Client: My target is an archaeal DUF4258 domain-containing protein: MIVKIDVTKCELEIKRHALLRALERHITPDQIEATIKSGRIERFGKNNFRFVKRYKDGTVVCVDRLEGNTIIIVTIETR

My starting antibody Fv is: VH: QVQLVQSGAEVKKPGASVKVSCKASGYTFTKFNISWVRQAPGQGLEWMGVIFPDGDTLYAQKLQGRVTMTTDTSTSTAYMELRSLRSDDTAVYYCARLNPLNMDVWGQGTTVTVSS VL: DIQMTQSPSSLSASVGDRVTITCRASEDIKNRFSWYQQKPGKAPKLLIYAADFLETGVPSRFSGSGSGTDFTLTISSLQPEDFATYYCQQLKKGITFGQGTKLEIK

Here is the predicted structure of the unmutated complex.
Amino acid sequence: MIVKIDVTKCELEIKRHALLRALERHITPDQIEATIKSGRIERFGKNNFRFVKRYKDGTVVCVDRLEGNTIIIVTIETR
Amino acid sequence: QVQLVQSGAEVKKPGASVKVSCKASGYTFTKFNISWVRQAPGQGLEWMGVIFPDGDTLYAQKLQGRVTMTTDTSTSTAYMELRSLRSDDTAVYYCARLNPLNMDVWGQGTTVTVSS
Amino acid sequence: DIQMTQSPSSLSASVGDRVTITCRASEDIKNRFSWYQQKPGKAPKLLIYAADFLETGVPSRFSGSGSGTDFTLTISSLQPEDFATYYCQQLKKGITFGQGTKLEIK
Repeated sequence: MIVKIDVTKCELEIKRHALLRALERHITPDQIEATIKSGRIERFGKNNFRFVKRYKDGTVVCVDRLEGNTIIIVTIETR
Repeated sequence: QVQLVQSGAEVKKPGASVKVSCKASGYTFTKFNISWVRQAPGQGLEWMGVIFPDGDTLYAQKLQGRVTMTTDTSTSTAYMELRSLRSDDTAVYYCARLNPLNMDVWGQGTTVTVSS
Repeated sequence: DIQMTQSPSSLSASVGDRVTITCRASEDIKNRFSWYQQKPGKAPKLLIYAADFLETGVPSRFSGSGSGTDFTLTISSLQPEDFATYYCQQLKKGITFGQGTKLEIK
């Protein structure tokens, strides 16, 4: 699933598995977009990044790979 | 090696236009955005705008209406045109490769001098 | 509309010194923040992004810290090639650079 977002006009590619896990955890597409757009960036391993944003019911974590102007969401988690 | 090579220096009179080119090599041109930044003599860096691979643009508010950014994907080249030049447009103009996290590769700069 | 204010505007230091440069954002930018180095007559060079991620090929004596509004660049042991102007940058809402900090040899 590819979603265009306004983080310096980048593309957001959500892997099917990550989207299914988000639905399981009641994480909305709007929360995913907001987490990428305005969340904090953490290092995760050698070649991956996390976008992290706190919400009233918990923290959403998008585990991502960057390929040029495309953010590839590999996994979506809660903390 | 990833590289951005810009066109040569320009001398212009007030009221004229200038178009600077930025040729990319060593990477897939359509996977990155190109941003333009200028620097007046003795001054800091000023962001001008960005062009996306699909041709969409976002310009700094100060320059809206005077600047046009384009690309030619067949030659992996970005262009920045500034119209209605004034003396305070005298600067070094840089192109830079932009991703969501940073501006990692910069062109060598193009000096544009606007004088009577 | 996010303003970035660097401090100090200029700094004199000796080879081997620890140098600290700061940058303040006018609003919370999380860690959507980068440092650039520029030598006279040259293009800027990316040093650090996401506040504390060191770019490939940048010497480990450079480090960054901060989140929110206050950010710091540290050079742990100054080398002759580090005399340059340093710029901070936010990338949360558009793009804004700080005014620069000129680092000179004492």

Where does it sit?

Consultant: Across target residues K4 to E11, T35 to R43 and L66 to I71, plus F49 and F51. All structures and outcomes here come from prediction, with no binding measured. Numbering is sequential along each chain; binder residues carry VH or VL, and unlabelled residues are the target's.

Client: VH F52 rests against T8 and K9. How would you characterise the impact of VH F52W on the bound state?

Consultant: It is predicted to be stabilised, making this the best design so far. Tryptophan keeps both contacts and adds V7, so its larger ring probably covers this loop better than phenylalanine. VH K31 also gains a salt bridge to E67.

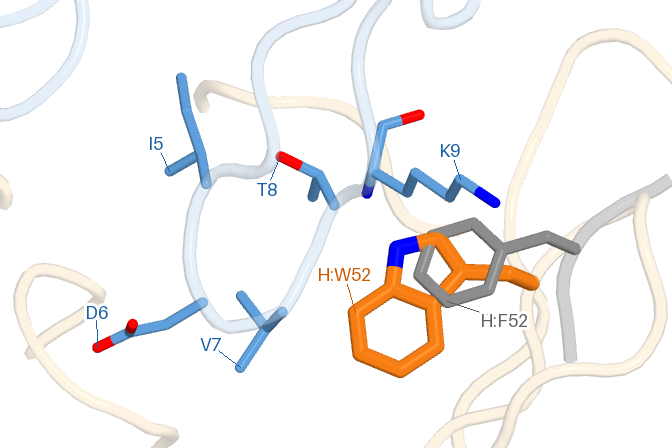
VH F52W beside target I5 to K9, with the old side chain gray, the new one orange and target residues blue. The close-ups each come from a single predicted structure, whose polar contacts are dashed; the discussion ignores those that don't recur across predictions.

Client: VL K30 grazes S38. Weaker or stronger: the binder with VL K30R?

Consultant: Neither, by prediction, so lysine stays. Arginine hydrogen-bonds to the S38 backbone and the VL G94 backbone bonds to D6, but VH K31 loses its salt bridge. These changes may roughly cancel.

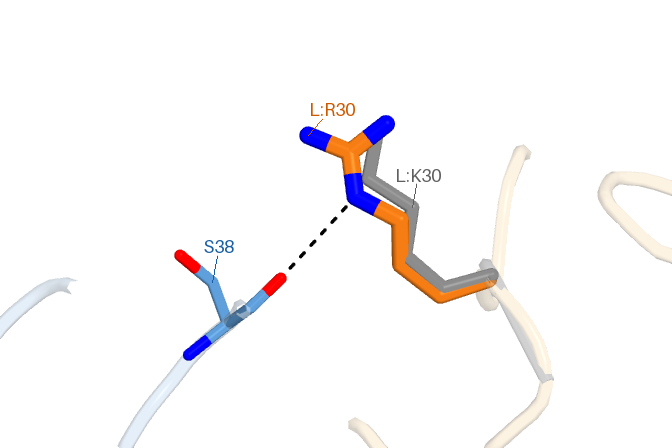
VL K30R beside target S38.

Client: VH L58 skims D6, while VL R32 bonds to the I36 and G39 backbones and lies against I41 and F51. Will the target be bound less tightly after VH L58F with VL R32K?

Consultant: Yes, less tightly in the model, so neither is kept. Phenylalanine finds no steady contact, and lysine only brushes the target. It probably cannot reproduce arginine's fan of hydrogen bonds, though either edit could contribute.

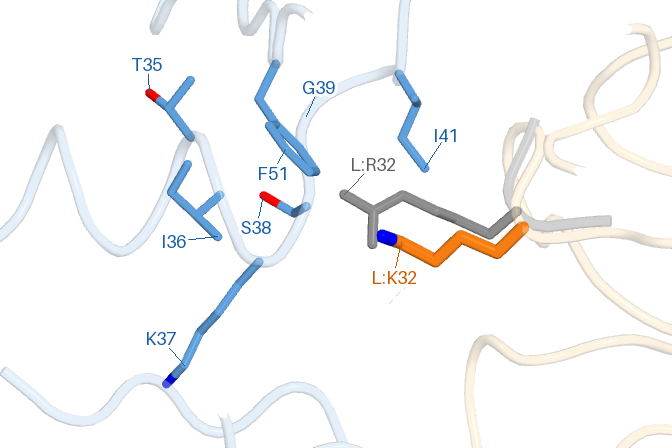
VL R32K among target T35 to G39, I41 and F51.

Client: VH K31 has that E67 salt bridge and a backbone-to-backbone bond with N69. If we make VH K31N, do we lose affinity?

Consultant: Yes, predicted affinity falls sharply, and lysine stays. This mutant cannot be placed reliably on the target, so its contacts are unknown. Losing the positive charge near E67 is only a possible explanation.

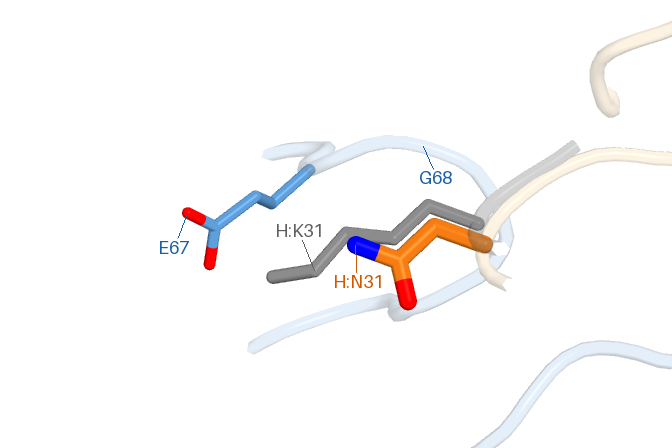
VH K31N laid onto the earlier design's pose, near target E67 and G68.

Client: VH D54 has no steady contact in the best design so far. What verdict would you give VH D54E for binding the target?

Consultant: Unfavourable; computed binding goes down, so aspartate remains. The longer glutamate forms a salt bridge with K4 but also approaches E11, and VL F53 loses I41. Repulsion between the acids may help outweigh the new bridge.

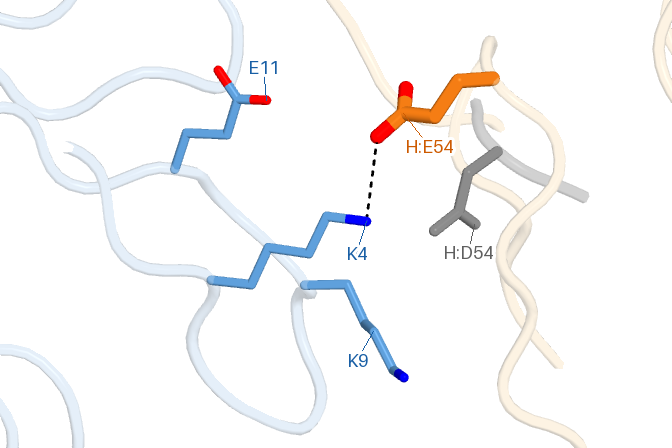
VH D54E near target K4, K9 and E11.

Client: VL G94 lightly touches D6 and V7. How does VL G94P affect the bound state?

Consultant: The model has it destabilised, so glycine stays. Proline merely grazes V7, and the VH K31 bridge disappears despite added VH contacts with K9. Proline's rigid ring and missing backbone NH may suit this loop poorly.

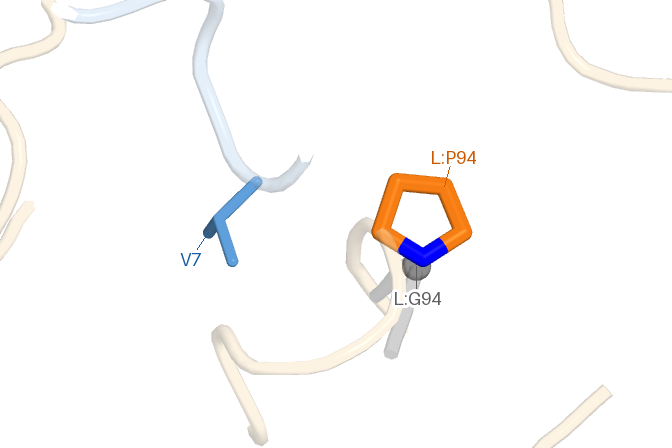
VL G94P beside target V7.

Client: VL K92 just reaches D6. Weaker or stronger with VL K92Y?

Consultant: Stronger, as predicted, and the edit is carried forward. Tyrosine settles against S38, while VH W52 gains a bond to the K9 backbone. The ring plausibly offers the target helix a broader, steadier surface than flexible lysine.

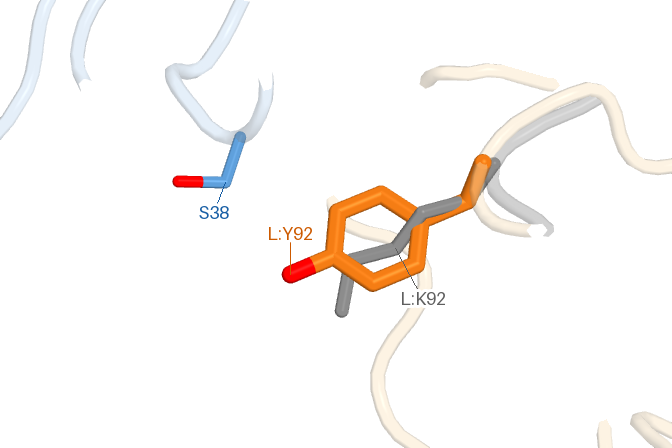
VL K92Y beside target S38.

Client: VL K30 now brushes S38, G39 and R40, and VL L91 brushes T8. Is the target bound less tightly after VL K30V with VL L91I?

Consultant: No, more tightly by prediction; both join the best design so far. Valine rests against R40, while isoleucine still only skims T8. Removing a positive charge beside R40 may help, but neither edit is tested alone.

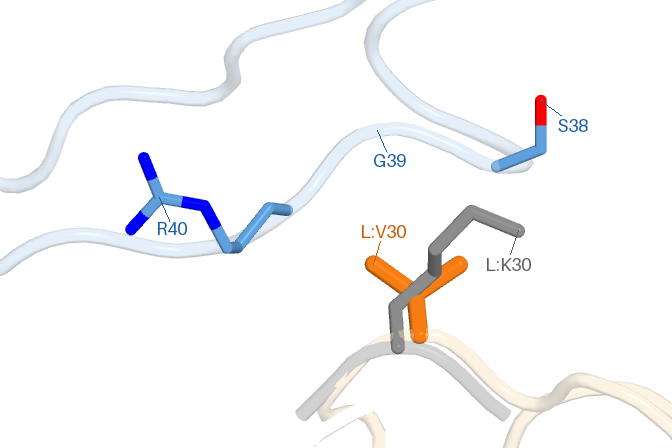
VL K30V near target S38, G39 and R40.

Client: VH L101 sits against I41, F49 and L66. VL N31 contacts R40 and I41 and bonds to the I41 backbone. Do we lose affinity with VH L101I plus VL N31M?

Consultant: Yes, modelled affinity falls steeply, and both are dropped. Isoleucine keeps the same partners, but methionine loses R40 and the hydrogen bond, which it cannot donate. That is a plausible cause, though isoleucine's different branching may also matter.

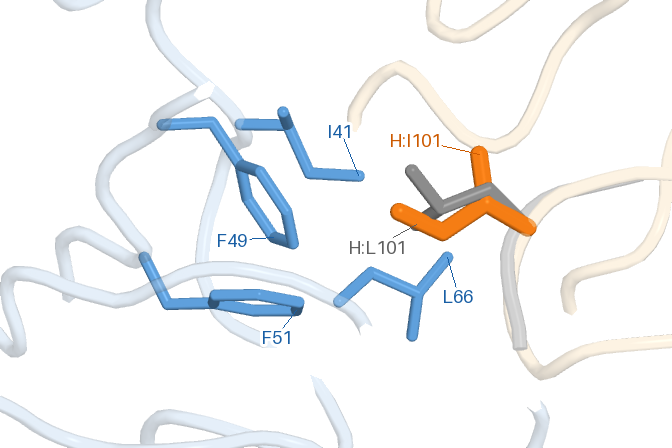
VH L101I among target I41, F49, F51 and L66.

Client: VH W52 lies against T8 and K9 and bonds to their backbones. VL F53 covers I41, E42, R43 and F49. What is your verdict on VH W52D with VL F53I?

Consultant: Favourable; predicted binding goes up, and both are carried forward. Aspartate forms a salt bridge with K4, isoleucine keeps only R43, and VH N33 gains a K9 backbone bond and packing against N69. Charge pairing and a closer-fitting VH N33 may repay the lost aromatic surface, but the credit belongs to the pair.

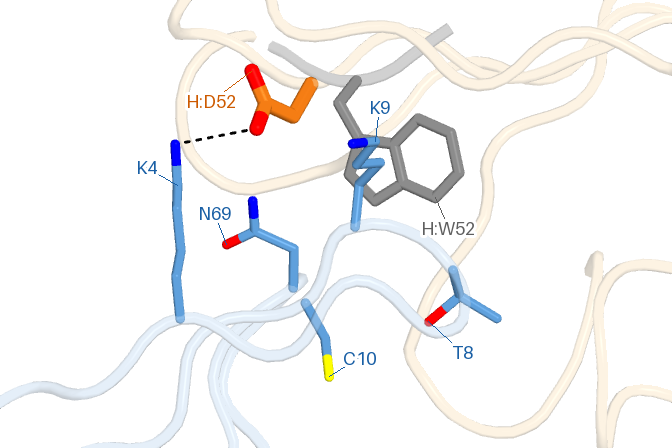
VH W52D near target K4, T8, K9, C10 and N69.

Client: With VH D52 paired to K4, how would you characterise the impact of VH D52Y?

Consultant: The computed bound state is destabilised, so aspartate stays. Tyrosine covers V7 to K9 and bonds to the V7 backbone, but gives up the K4 bridge, and VH N33 loses its T8 and K9 backbone bonds. Those polar contacts seem worth more than a ring's packing.

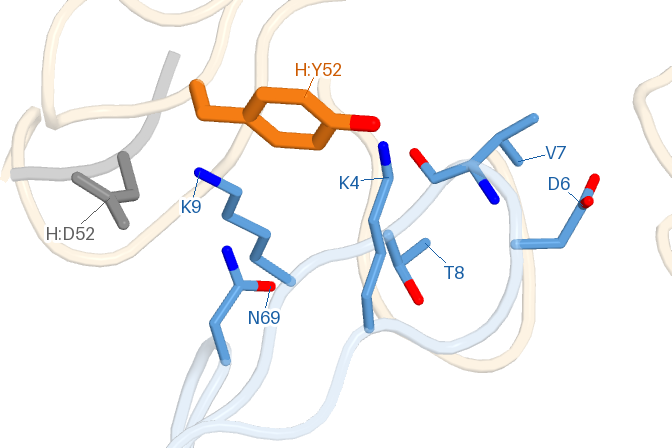
VH D52Y near target K4, D6 to K9 and N69.

Client: VH P100 nestles against C10, L66, N69 and I71, and VH L101 against I41, F49 and L66. Weaker or stronger with VH P100A plus VH L101D?

Consultant: Much weaker in the prediction; neither is kept. Alanine retains only L66 and I71. Aspartate keeps I41 and bridges to R43 but leaves F49 and L66. A salt bridge probably cannot compensate for uncovering this hydrophobic patch.

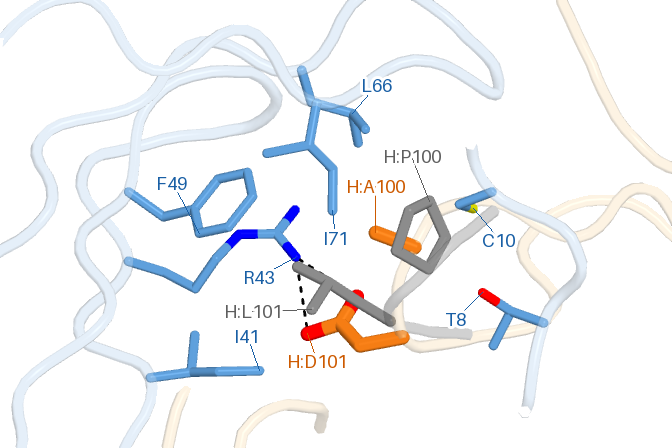
VH P100A and VH L101D among target C10, I41, R43, F49, L66 and I71.

Client: VH N33 hydrogen-bonds to N69 and the T8 and K9 backbones. Will the target be held less tightly after VH N33D?

Consultant: Yes, far less tightly in the model, so asparagine stays. Only the N69 bond survives, and VH D52 loses K4. Aspartate has nearly the same shape but lacks the amide NH2, which is probably needed to donate to the target's backbone.

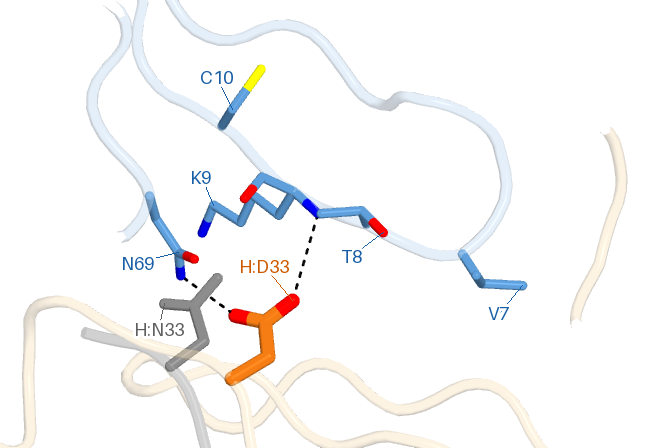
VH N33D beside target V7 to C10 and N69.

Client: VH P100 still meets C10, L66, N69 and I71, and VL I53 meets R43. If we make VH P100K and VL I53L, do we lose affinity?

Consultant: Yes, it is expected to fall, so both are set aside. Leucine keeps R43, while lysine holds C10 and I71 but loses L66 and N69. Compact proline may fill this largely nonpolar spot better, though the edits' effects are not separated.

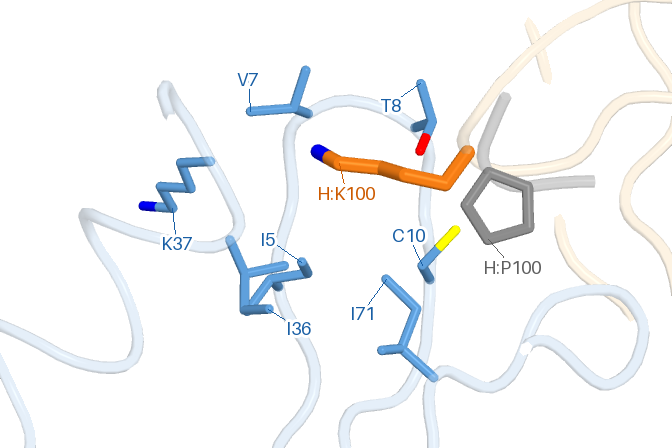
VH P100K with target I5, V7, T8, C10, I36, K37 and I71.

Client: VL V30 leans on R40. What verdict would you give VL V30L?

Consultant: Strongly unfavourable; predicted binding goes far down, and valine stays. Leucine contacts S38 and G39 instead of R40. A short branched side chain may fit better, but that shift hardly explains so large a loss.

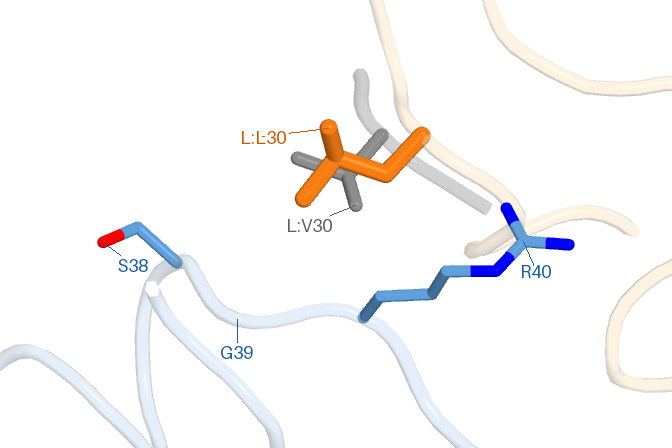
VL V30L near target S38, G39 and R40.

Client: VL N31 touches R40 and I41 and bonds to the I41 backbone; VL I91 now rests on T8. What do VL N31W and VL I91S together do to the bound state?

Consultant: They destabilise it in the model, and neither is retained. Tryptophan keeps only R40, serine has no steady contact, and VL R32 loses its G39 bond and I41 contact. The bulky ring may disturb its neighbour, while shrinking VL I91 may cost packing.

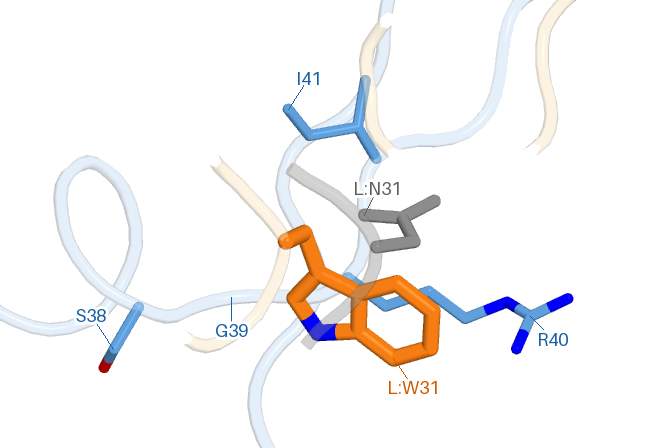
VL N31W beside target S38 to I41.

Client: VH N33 bonds to T8, K9 and N69, while VH N99 grazes T8, L66 and G68. Weaker or stronger: the mutant with VH N33E and VH N99S?

Consultant: Far weaker by prediction, so both asparagines remain. Glutamate bonds to the K9 and C10 backbones but loses T8 and N69; serine just brushes T8. Together with VH N33D, this suggests an acid cannot replace that amide, although serine may contribute.

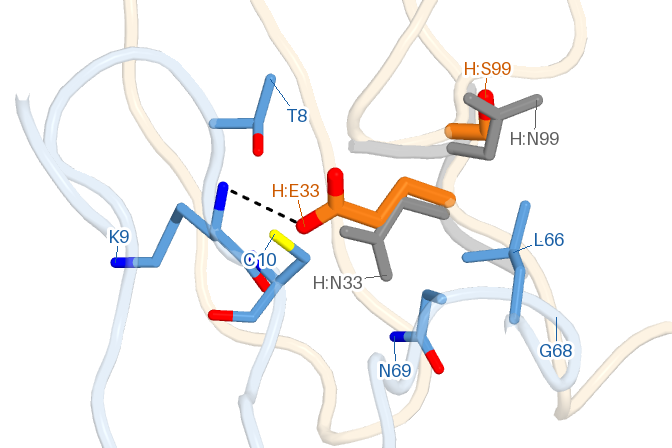
VH N33E and VH N99S near target T8 to C10, L66, G68 and N69.

Client: VH F32 lies on G68, and framework residue VL Y49 bonds to R43 and touches target F49. Is the target bound less tightly after VH F32G with VL Y49W?

Consultant: Yes, much less tightly as computed; neither is kept. Glycine only skims N69, tryptophan only skims I41, and VH L101 loses L66. Removing one ring and enlarging another, without its hydroxyl, probably loosens both flanks of the hydrophobic patch.

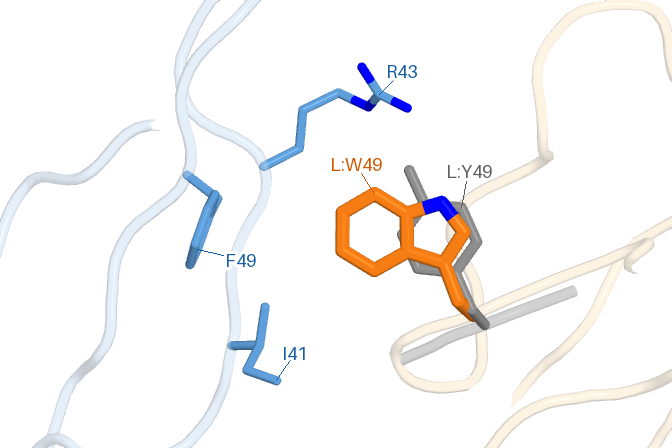
VL Y49W near target I41, R43 and F49.

Client: Which design comes out best overall?

Consultant: The one carrying VH F52D and VL K30V, VL F53I, VL L91I and VL K92Y, predicted to bind far better than the start: VH: QVQLVQSGAEVKKPGASVKVSCKASGYTFTKFNISWVRQAPGQGLEWMGVIDPDGDTLYAQKLQGRVTMTTDTSTSTAYMELRSLRSDDTAVYYCARLNPLNMDVWGQGTTVTVSS VL: DIQMTQSPSSLSASVGDRVTITCRASEDIVNRFSWYQQKPGKAPKLLIYAADILETGVPSRFSGSGSGTDFTLTISSLQPEDFATYYCQQIYKGITFGQGTKLEIK

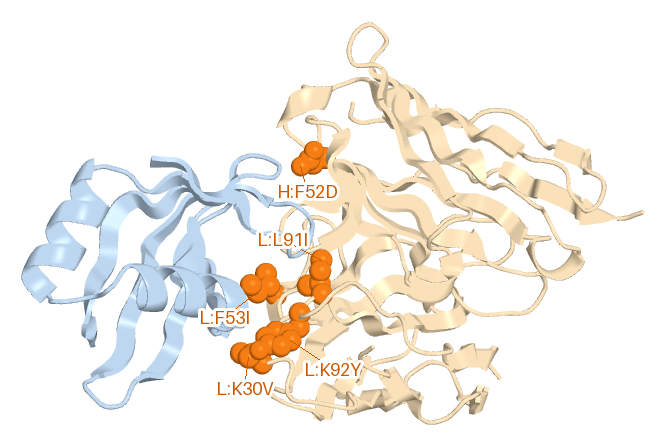
The final complex, target pale blue and binder pale orange, with side chains that differ from the start as orange spheres.

Client: What does this target want from a binder?

Consultant: The predictions favour a nonpolar centre, with VH P100 and VH L101 covering C10, I41, F49, L66 and I71, flanked by the rings of VH F32 and VL Y49. Around it, they favour hydrogen-bond donors facing the target's backbone: VH N33 at T8 and K9, VL N31 at I41, and VL R32 at I36, K37 and G39.

At the rim, they prefer lysine at VH 31, aspartates at VH 52 and VH 54 near K4, valine at VL 30 against R40, and tyrosine at VL 92 against S38. The isoleucines at VL 53 and VL 91 arrive in paired edits, so their own value is uncertain.

They disfavour an acid at VH 33, leucine at VL 30, proline at VL 94, and mutants that put charge in the centre or trade those backbone bonds for bulk.